The target is the YqcC-like domain-containing protein from Cardiobacterium.

Target sequence: MNALEHMHELLAALELALLEAGWWGDASPDDAALTSIEPFCVDTLRFSEWLQWVYIPKMRDYIASQGALPERSGLLAIAEEAWRGSAEDTRGLLLVMRALDGLVNNDAATPQHLQEVRRRYQRH

Starting nanobody, numbered sequentially along its chain: QLQLVESGGGLVQAGGSMRLSCAASGTIDFYIMGWHRQAPGKQRELVAKIGFGKTKYDDSVKGRFTISRDNTKNTVYLQMNSLKVEDTAVYYCAARDFFIPGWPYWGQGTQVTVSS

Backbone model:
Amino acid sequence: MNALEHMHELLAALELALLEAGWWGDASPDDAALTSIEPFCVDTLRFSEWLQWVYIPKMRDYIASQGALPERSGLLAIAEEAWRGSAEDTRGLLLVMRALDGLVNNDAATPQHLQEVRRRYQRH
Amino acid sequence: QLQLVESGGGLVQAGGSMRLSCAASGTIDFYIMGWHRQAPGKQRELVAKIGFGKTKYDDSVKGRFTISRDNTKNTVYLQMNSLKVEDTAVYYCAARDFFIPGWPYWGQGTQVTVSS
């Protein structure tokens, strides 16, 4: 499976991880919130909303149009800060964040990260 | 890896106008593009940024500078009007992905000098 196929797999797992945490929303934020040019739409969205409504769709568009992954990713550090002390179980989300960063940054541990995500989200 | 090359700088009288261009080596569709400047002895500062149909400007340039982009040419522009001596600086084009803070991609810079 090539890197783009792994990215599609991880984006699907991210949807499942957001559902698991109870953070997958049914109603889209308005266009003004979604088009913030601040990092992570920090002025208009929670990080989980940014993942659902901005990151997932834009990453899908990116790989469809560019045929490649971006050069760098730093999601895990932001996720750990955003979800510090959260009452919800974010372990699955953090596994997905680590795998996304590893895949994009070409981390040697990426195969292990992918396997951990598959074990959690590939069940029937 | 995105490469950025600025052009259009030079000498201009106070009150004059100048247009800077930034040519990118690939598509800029997924980037937030920005212009920064560094005056002698000062820290580099963001002047303007553009992405996803929105723009933001530093207060010192609002109403005088306009950032724009042409995605078909992978080019970003900075139209500078009513130039002041304090606008004298090296102007840098920069880019970032929509999902990374900071500015990982930079041009070499172009000098703008505003004479009194």
């Amino acid at each position: 499976m090539n890197a783009l196929e792994h990215m599609h797999e991880l984006l699907a797992a991210l949807e499942l991880a957001l559902l698991e945490a109870g953070w997958w929303g049914d109603a889209s934020p308005d266009d003004a919130a979604l088009t913030s040019i601040e990092p992570f739409c920090v002025d208009t969205l929670r990080f989980s909303e940014w993942l659902q409504w901005v990151y997932i769709p834009k990453m899908r568009d990116y790989i469809a149009s560019q045929g490649a992954l971006p050069e760098r990713s730093g999601l895990l550090a932001i996720a750990e800060e955003a979800w510090r002390g959260s009452a919800e179980d974010t372990r699955g989300l953090l596994l997905v964040m680590r795998a996304l960063d590893g895949l994009v940054n070409n981390d040697a541990a990426t195969p292990q990260h992918l396997q951990e995500v598959r074990r959690r989200y590939q069940r029937h | 890896q995105l490469q950025l090359v600025e052009s259009g700088g030079g000498l201009v009288q106070a009150g004059g106008s100048m247009r800077l261009s930034c040519a990118a080596s690939g598509t800029i569709d997924f980037y937030i593009m920005g212009w920064h400047r560094q005056a002698p002895g000062k820290q580099r500062e963001l002047v303007a940024k553009i992405g996803f149909g929105k723009t933001k400007y530093d207060d010192s340039v609002k109403g005088r500078f306009t950032i724009s982009r042409d995605n078909t040419k992978n080019t970003v522009y900075l139209q500078m009007n009513s130039l002041k001596v304090e606008d004298t600086a090296v102007y840098y084009c920069a880019a970032r992905d929509f999902f990374i803070p900071g500015w990982p991609y930079w041009g070499q810079g172009t000098q703008v000098t505003v004479s009194s």

All structures and outcomes here are computed predictions, untested by experiment.

## Round 1: Pro104

Is there any binding benefit from changing proline 104 to aspartate in the nanobody's CDR3?

Prediction: Yes, a predicted benefit. Pro104 rests against the target's Arg72. Aspartate keeps that contact and adds a salt bridge, which probably accounts for the gain. This variant becomes the parent, the best design so far, on which the next replacement is made.

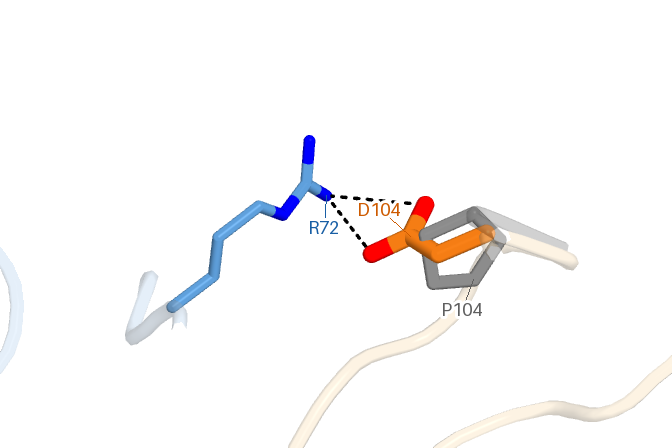
Proline 104 to aspartate beside target Arg72, with the old side chain gray, the new one orange and the target blue. Each close-up shows one of several predicted models, with close polar atoms joined by dashes; a bond that most other predictions lack is treated as absent in the text.

## Round 2: Arg96

Is the variant with arginine 96 to lysine, in CDR3, a stronger or weaker binder than the parent?

Prediction: Much weaker, as modelled. Arg96 hydrogen-bonds to the backbone of target Ile37 and lies against target Pro39. The lysine variant cannot be placed reliably on the target, suggesting that positive charge alone cannot substitute for arginine's reach and flat, hydrogen-bonding tip. Arg96 stays.

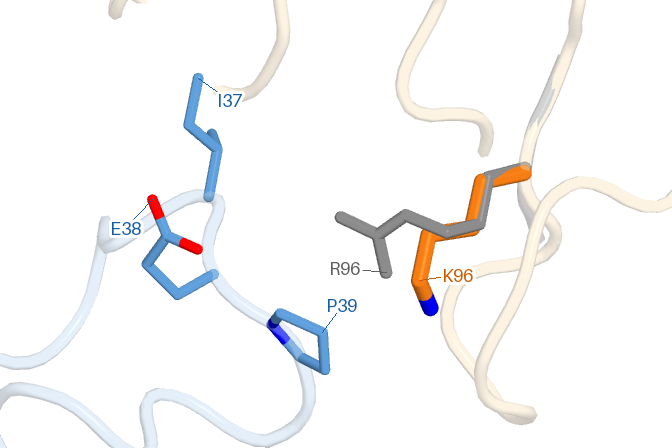
Arginine 96 to lysine, with target Ile37, Glu38 and Pro39.

## Round 3: Phe99

Should I expect phenylalanine 99 to valine, in CDR3, to leave binding intact, or change it?

Prediction: Expect binding to remain about intact. Valine keeps the ring's contacts with target Tyr55 and Pro70 but loses Lys58, Met59 and Tyr62. A new backbone hydrogen bond to target Gly74 may compensate, as may the binder's Phe98, which now reaches Tyr55 and Met59. The parent keeps Phe99.

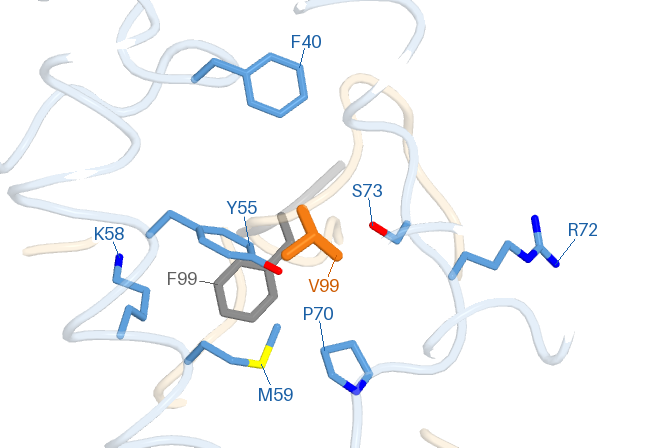
Phenylalanine 99 to valine, among target Tyr55, Lys58, Met59 and Pro70.

## Round 4: Gly51

Rate glycine 51 to serine, in CDR2: helps, hurts, or neutral?

Prediction: It hurts predicted binding. Gly51 only grazes target Ile37, and the serine variant yields no dependable model of the complex. The loop may need glycine's small size or backbone freedom, so the loss could be indirect. Serine is dropped.

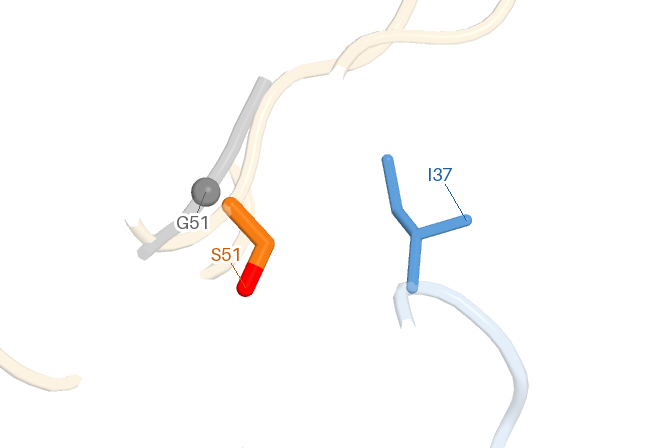
Glycine 51 to serine, near target Ile37.

## Round 5: Gly102

Does binding gain anything from glycine 102 to aspartate, in CDR3?

Prediction: Yes, a large predicted benefit. Glycine has no lasting contact with the target, whereas aspartate forms a salt bridge with its Arg72. An arginine can engage several carboxylates at once, so Asp102 plausibly works alongside the binder's Asp104. The replacement is carried forward.

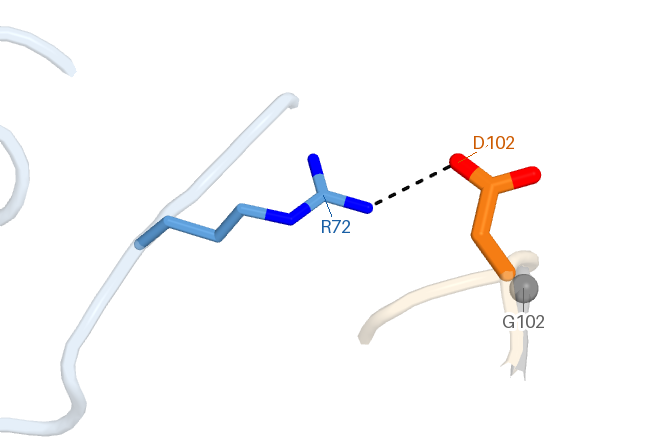
Glycine 102 to aspartate, beside target Arg72.

## Round 6: Ile100

Does isoleucine 100 to glycine, in CDR3, make a stronger or weaker binder than the parent?

Prediction: Stronger, in the model. Isoleucine leans on target Arg72 and Ser73, while glycine merely brushes target Phe40. Elsewhere, the binder's Phe52 and Lys54 gain contacts with target Thr35. Removing the branched side chain may let the nanobody settle more comfortably. Gly100 joins the parent.

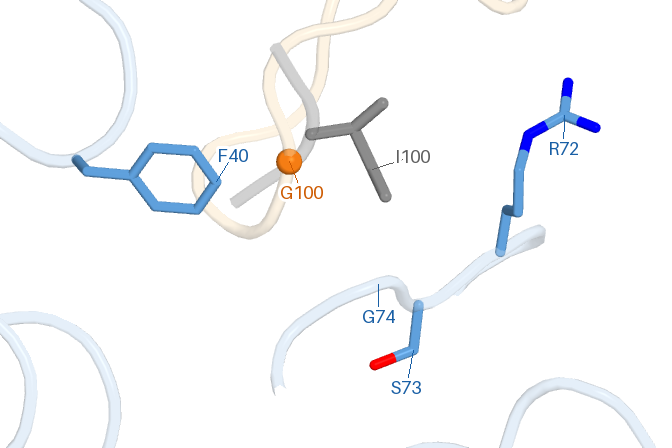
Isoleucine 100 to glycine, with target Phe40, Arg72, Ser73 and Gly74.

## Round 7: Tyr31

Should I expect tyrosine 31 to leucine, in CDR1, to preserve binding, or change it?

Prediction: Expect a change for the worse. Tyr31 has only a glancing contact with target Tyr62, and leucine holds no steady contact. The binder's neighbouring Phe30 loses touch with target Ser65 and Gln66, so the tyrosine may help position it. Tyr31 is retained.

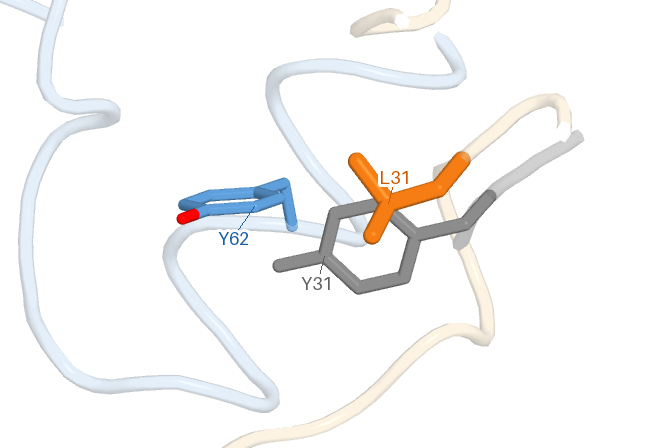
Tyrosine 31 to leucine, near target Tyr62.

## Round 8: Thr55 and Phe98

Rate threonine 55 to phenylalanine in CDR2, together with phenylalanine 98 to aspartate in CDR3: helps, hurts, or neutral?

Prediction: The pair hurts computed binding. Position 55 hardly reaches target Ile37 with either side chain. Asp98 keeps the ring's contact with target Lys58 and even adds a salt bridge. The contacts do not explain the loss, and neither replacement can be blamed alone. Both are dropped.

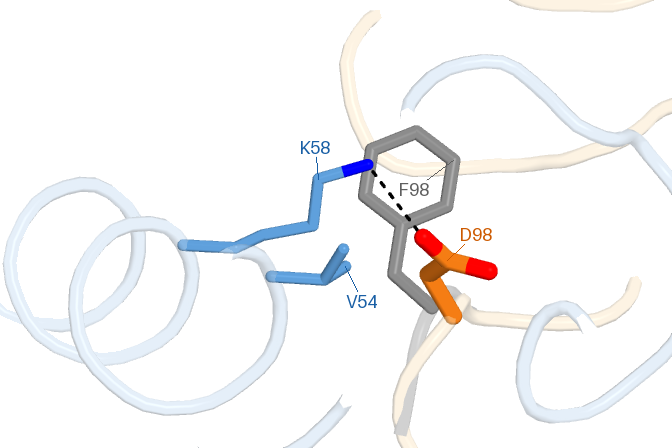
Phenylalanine 98 to aspartate, with target Val54 and Lys58.

## Round 9: Lys54

Is there any binding benefit from lysine 54 to glutamine, in CDR2?

Prediction: None. It is a predicted liability. Lys54 lies along target Thr35 and Ile37, hydrogen-bonding to Thr35 and to the backbone of target Ala32. Glutamine keeps only the Ile37 contact and the bond to Thr35's backbone, probably because it is shorter and uncharged. The parent stands.

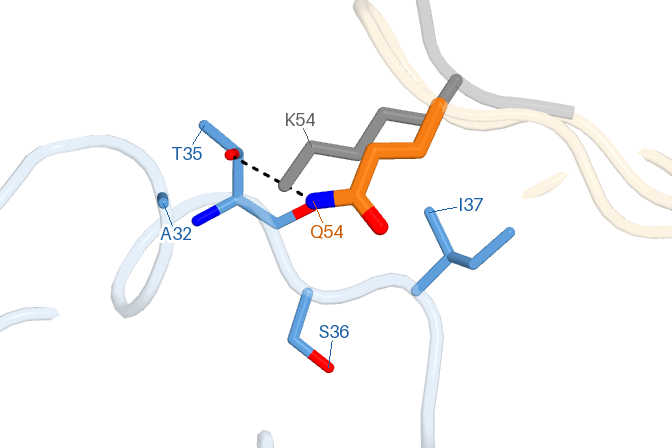
Lysine 54 to glutamine, with target Ala32, Thr35 and Ile37.

## Round 10: Lys54

Is the variant with lysine 54 to glycine a stronger or weaker binder than the parent?

Prediction: Far weaker, by computation. This CDR2 position loses its hydrogen bonds to target Ala32 and Thr35 and now just skims Ile37. That glycine costs more than glutamine suggests that the side chain's body matters as well as its charged tip. Lys54 stays.

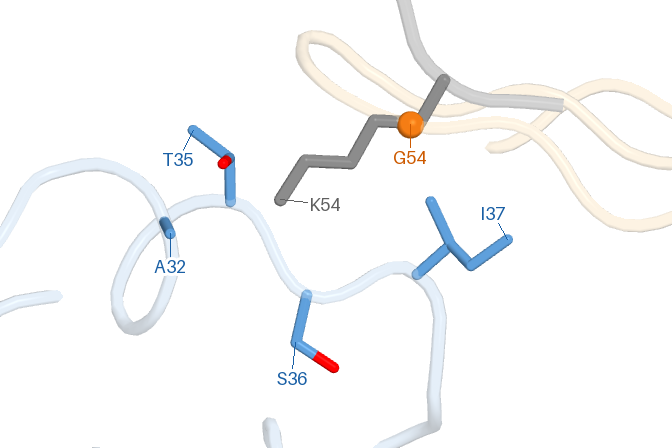
Lysine 54 to glycine, with target Ala32, Thr35 and Ile37.

## Round 11: Phe52

Should I expect phenylalanine 52 to isoleucine, in CDR2, to leave binding intact, or change it?

Prediction: It leaves modelled binding about intact. Phe52 sits against target Thr35 and Lys58, while isoleucine makes only faint contact with Thr35. The ring's contacts therefore seem to contribute little overall. The parent is unchanged.

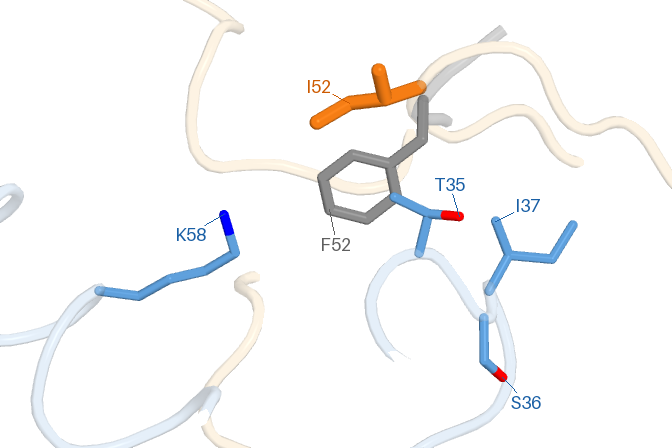
Phenylalanine 52 to isoleucine, with target Thr35, Ile37 and Lys58.

## Round 12: Phe99

Rate phenylalanine 99 to tyrosine, in CDR3: helps, hurts, or neutral?

Prediction: It hurts predicted binding badly. Tyrosine keeps target Tyr55, Met59 and Pro70, but trades Lys58 and Tyr62 for Trp50 and a hydrogen bond to the backbone of Arg72. Since the smaller valine is tolerated, the likely trouble is fitting an extra polar hydroxyl into a mostly hydrophobic site. Phe99 remains.

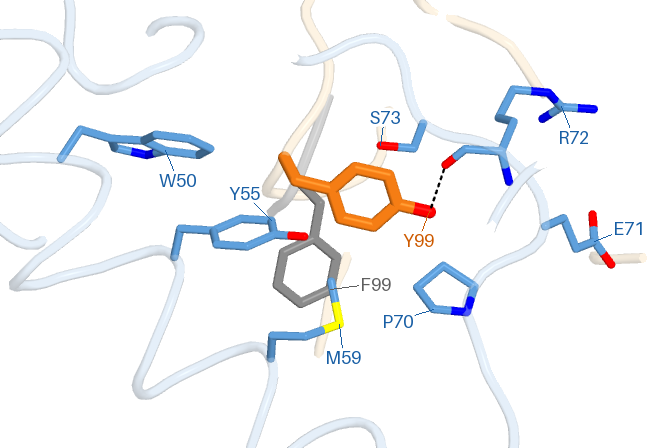
Phenylalanine 99 to tyrosine, among target Trp50, Tyr55, Met59, Pro70 and Arg72.

## Round 13: Lys49

Does binding benefit at all from lysine 49 to valine, in CDR2?

Prediction: No, it is a liability in the model. Both side chains touch target Ile37, but valine cannot form lysine's salt bridge with target Glu38. Losing that charge pair is the likeliest cause, although the binder's Lys54 also slips off Ile37. Lys49 is kept.

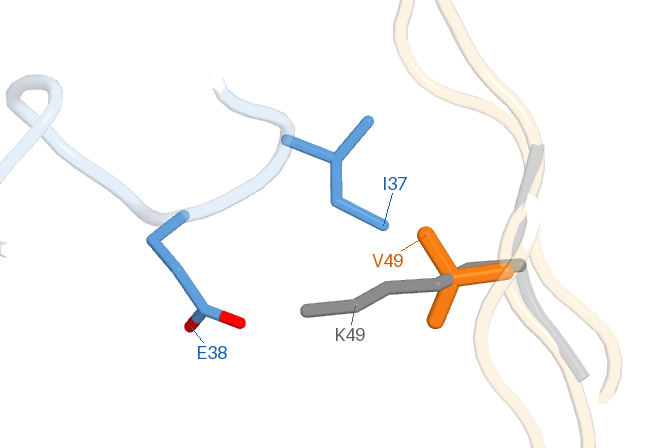
Lysine 49 to valine, beside target Ile37 and Glu38.

## Round 14: Gly51

Does glycine 51 to alanine, in CDR2, give a stronger or weaker binder than the parent?

Prediction: Weaker, as computed. Both residues scarcely meet target Ile37, so the contacts offer no explanation. Taken with the serine result, this suggests that even a small side chain disturbs the loop here. Gly51 stays.

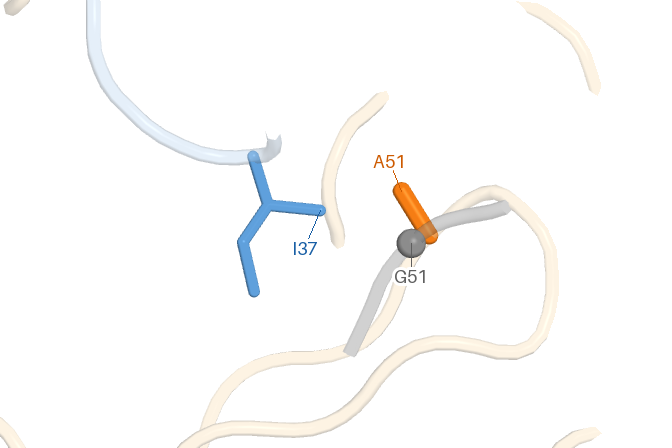
Glycine 51 to alanine, near target Ile37.

## Round 15: Asp104

Should I expect aspartate 104 to glutamate, in CDR3, to leave binding as it is, or change it?

Prediction: Expect it to change for the worse. Glutamate keeps the contact and salt bridge with target Arg72 and adds a backbone hydrogen bond to it. Nothing in these contacts accounts for the decline, though the longer side chain may cost more to hold still. The parent keeps Asp104.

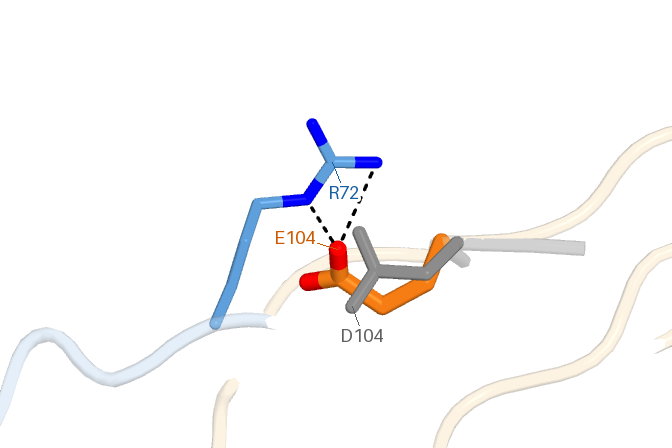
Aspartate 104 to glutamate, beside target Arg72.

## Round 16: Phe52 and Phe98

Rate phenylalanine 52 to glutamate in CDR2, together with phenylalanine 98 to leucine in CDR3: helps, hurts, or neutral?

Prediction: The pair helps modelled binding. Leu98 preserves the contact with target Lys58, while Glu52 gives up Lys58 and only grazes target Thr35. The binder's Lys54 also loses its hydrogen bonds to Thr35, so the contacts leave the gain unexplained. An acid in the vicinity of Lys58 might be favorable, but neither replacement is tested alone. Both enter the parent.

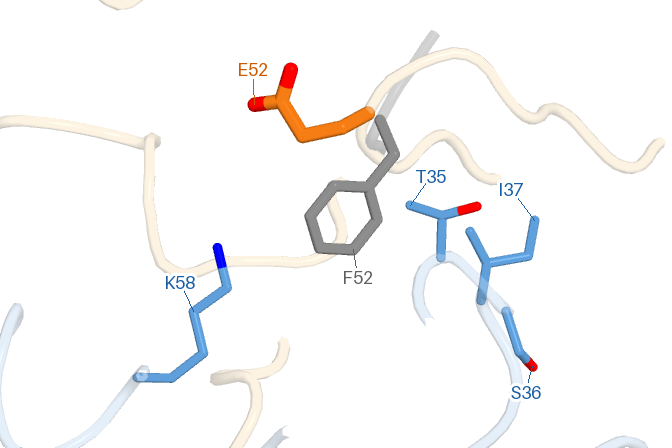
Phenylalanine 52 to glutamate, with target Thr35, Ile37 and Lys58.

## Round 17: Arg96 and Pro101

Is there any binding benefit from arginine 96 to phenylalanine plus proline 101 to phenylalanine, both in CDR3?

Prediction: None. Together they are a predicted liability. Phe96 still touches target Pro39 but lacks the hydrogen bond to Ile37's backbone. Phe101 leaves target Pro39, keeps Phe40 and reaches Trp50, Gly74, Leu75 and Ile78. That added hydrophobic contact may not repay the lost bond or proline's rigidity, though the two effects cannot be separated. Neither replacement is kept.

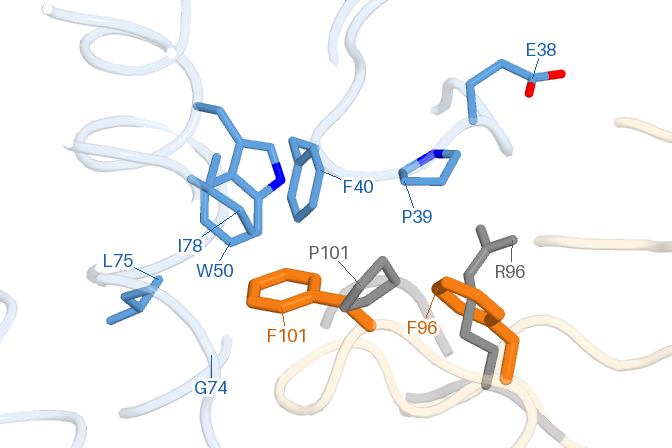
Arginine 96 to phenylalanine and proline 101 to phenylalanine, with target Pro39, Phe40, Trp50, Leu75 and Ile78.

## Round 18: Arg96

Is the variant with arginine 96 to tryptophan, in CDR3, a stronger or weaker binder than the parent?

Prediction: Much weaker, in the model. Tryptophan lies against target Glu38 and Pro39 but forfeits the hydrogen bond to Ile37's backbone, and the binder's Pro101 loses touch with Pro39. Bulk seems no better than charge alone at imitating arginine. Arg96 remains.

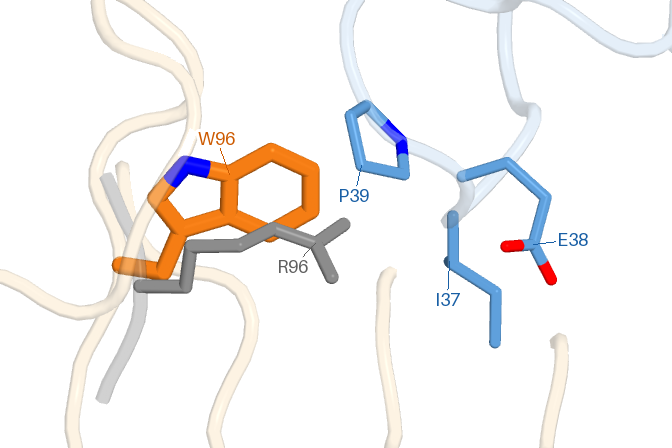
Arginine 96 to tryptophan, with target Ile37, Glu38 and Pro39.

## Round 19: Phe30 and Ile50

Should I expect phenylalanine 30 to glycine in CDR1, with isoleucine 50 to threonine in CDR2, to leave binding intact, or change it?

Prediction: Expect a large change for the worse. Glycine loses the ring's contacts with Asp61 and Tyr62 on a target helix, and threonine loses isoleucine's light touch on target Ile37. The missing ring is the more visible loss, but a polar residue at 50 could also unsettle CDR2, so either may be responsible. The parent stands.

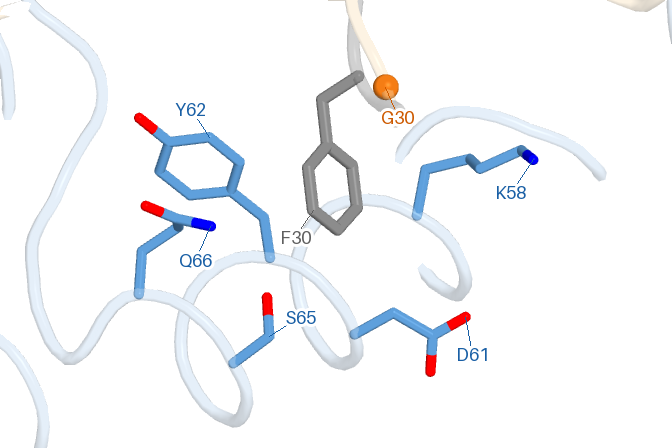
Phenylalanine 30 to glycine, with target Lys58, Asp61, Tyr62, Ser65 and Gln66.

## The best design

The round 16 variant ranks highest, with a confidently modelled interface and far better predicted binding than the starting nanobody. It carries phenylalanine 52 to glutamate, phenylalanine 98 to leucine, isoleucine 100 to glycine, glycine 102 to aspartate and proline 104 to aspartate.

Final sequence: QLQLVESGGGLVQAGGSMRLSCAASGTIDFYIMGWHRQAPGKQRELVAKIGEGKTKYDDSVKGRFTISRDNTKNTVYLQMNSLKVEDTAVYYCAARDLFGPDWDYWGQGTQVTVSS

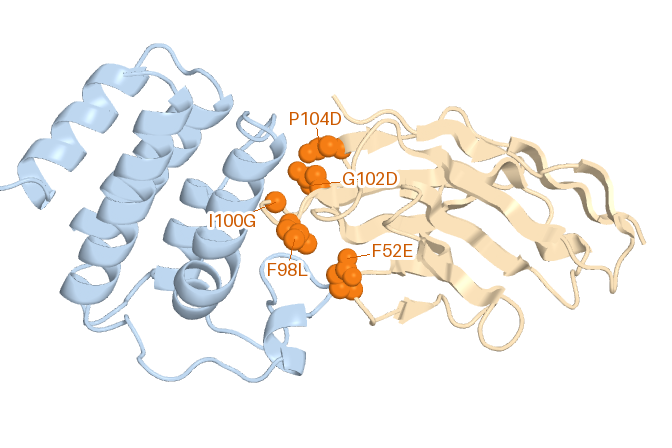
The whole final complex, with the target pale blue, the nanobody pale orange and the side chains that differ from the start as orange spheres.

## What this target wants

The predictions favor acidic side chains around the target's Arg72, with aspartate at binder positions 102 and 104. Along the target's stretch from Ala32 to Pro39, they favor long, basic ones: the binder's Arg96 and Lys54 for hydrogen bonds to the target backbone, and Lys49 for a salt bridge with target Glu38.

The target's hydrophobic patch around Tyr55, Met59 and Pro70 suits a nonpolar residue at binder position 99, either phenylalanine or valine. The binder's Phe30, against target Asp61 and Tyr62, and Pro101, against target Pro39 and Phe40, look worth keeping, as does Glu52 with Leu98, though that evidence comes from paired replacements. Glycine is favored at binder positions 51 and 100, and tyrosine at 31, despite little direct contact.

In the binder, the predictions argue against replacing Arg96, even with lysine, shortening Lys49 or Lys54, adding a side chain at 51, adding a hydroxyl to Phe99 or lengthening Asp104. A conservative replacement or an extra modelled contact is no assurance of better predicted binding.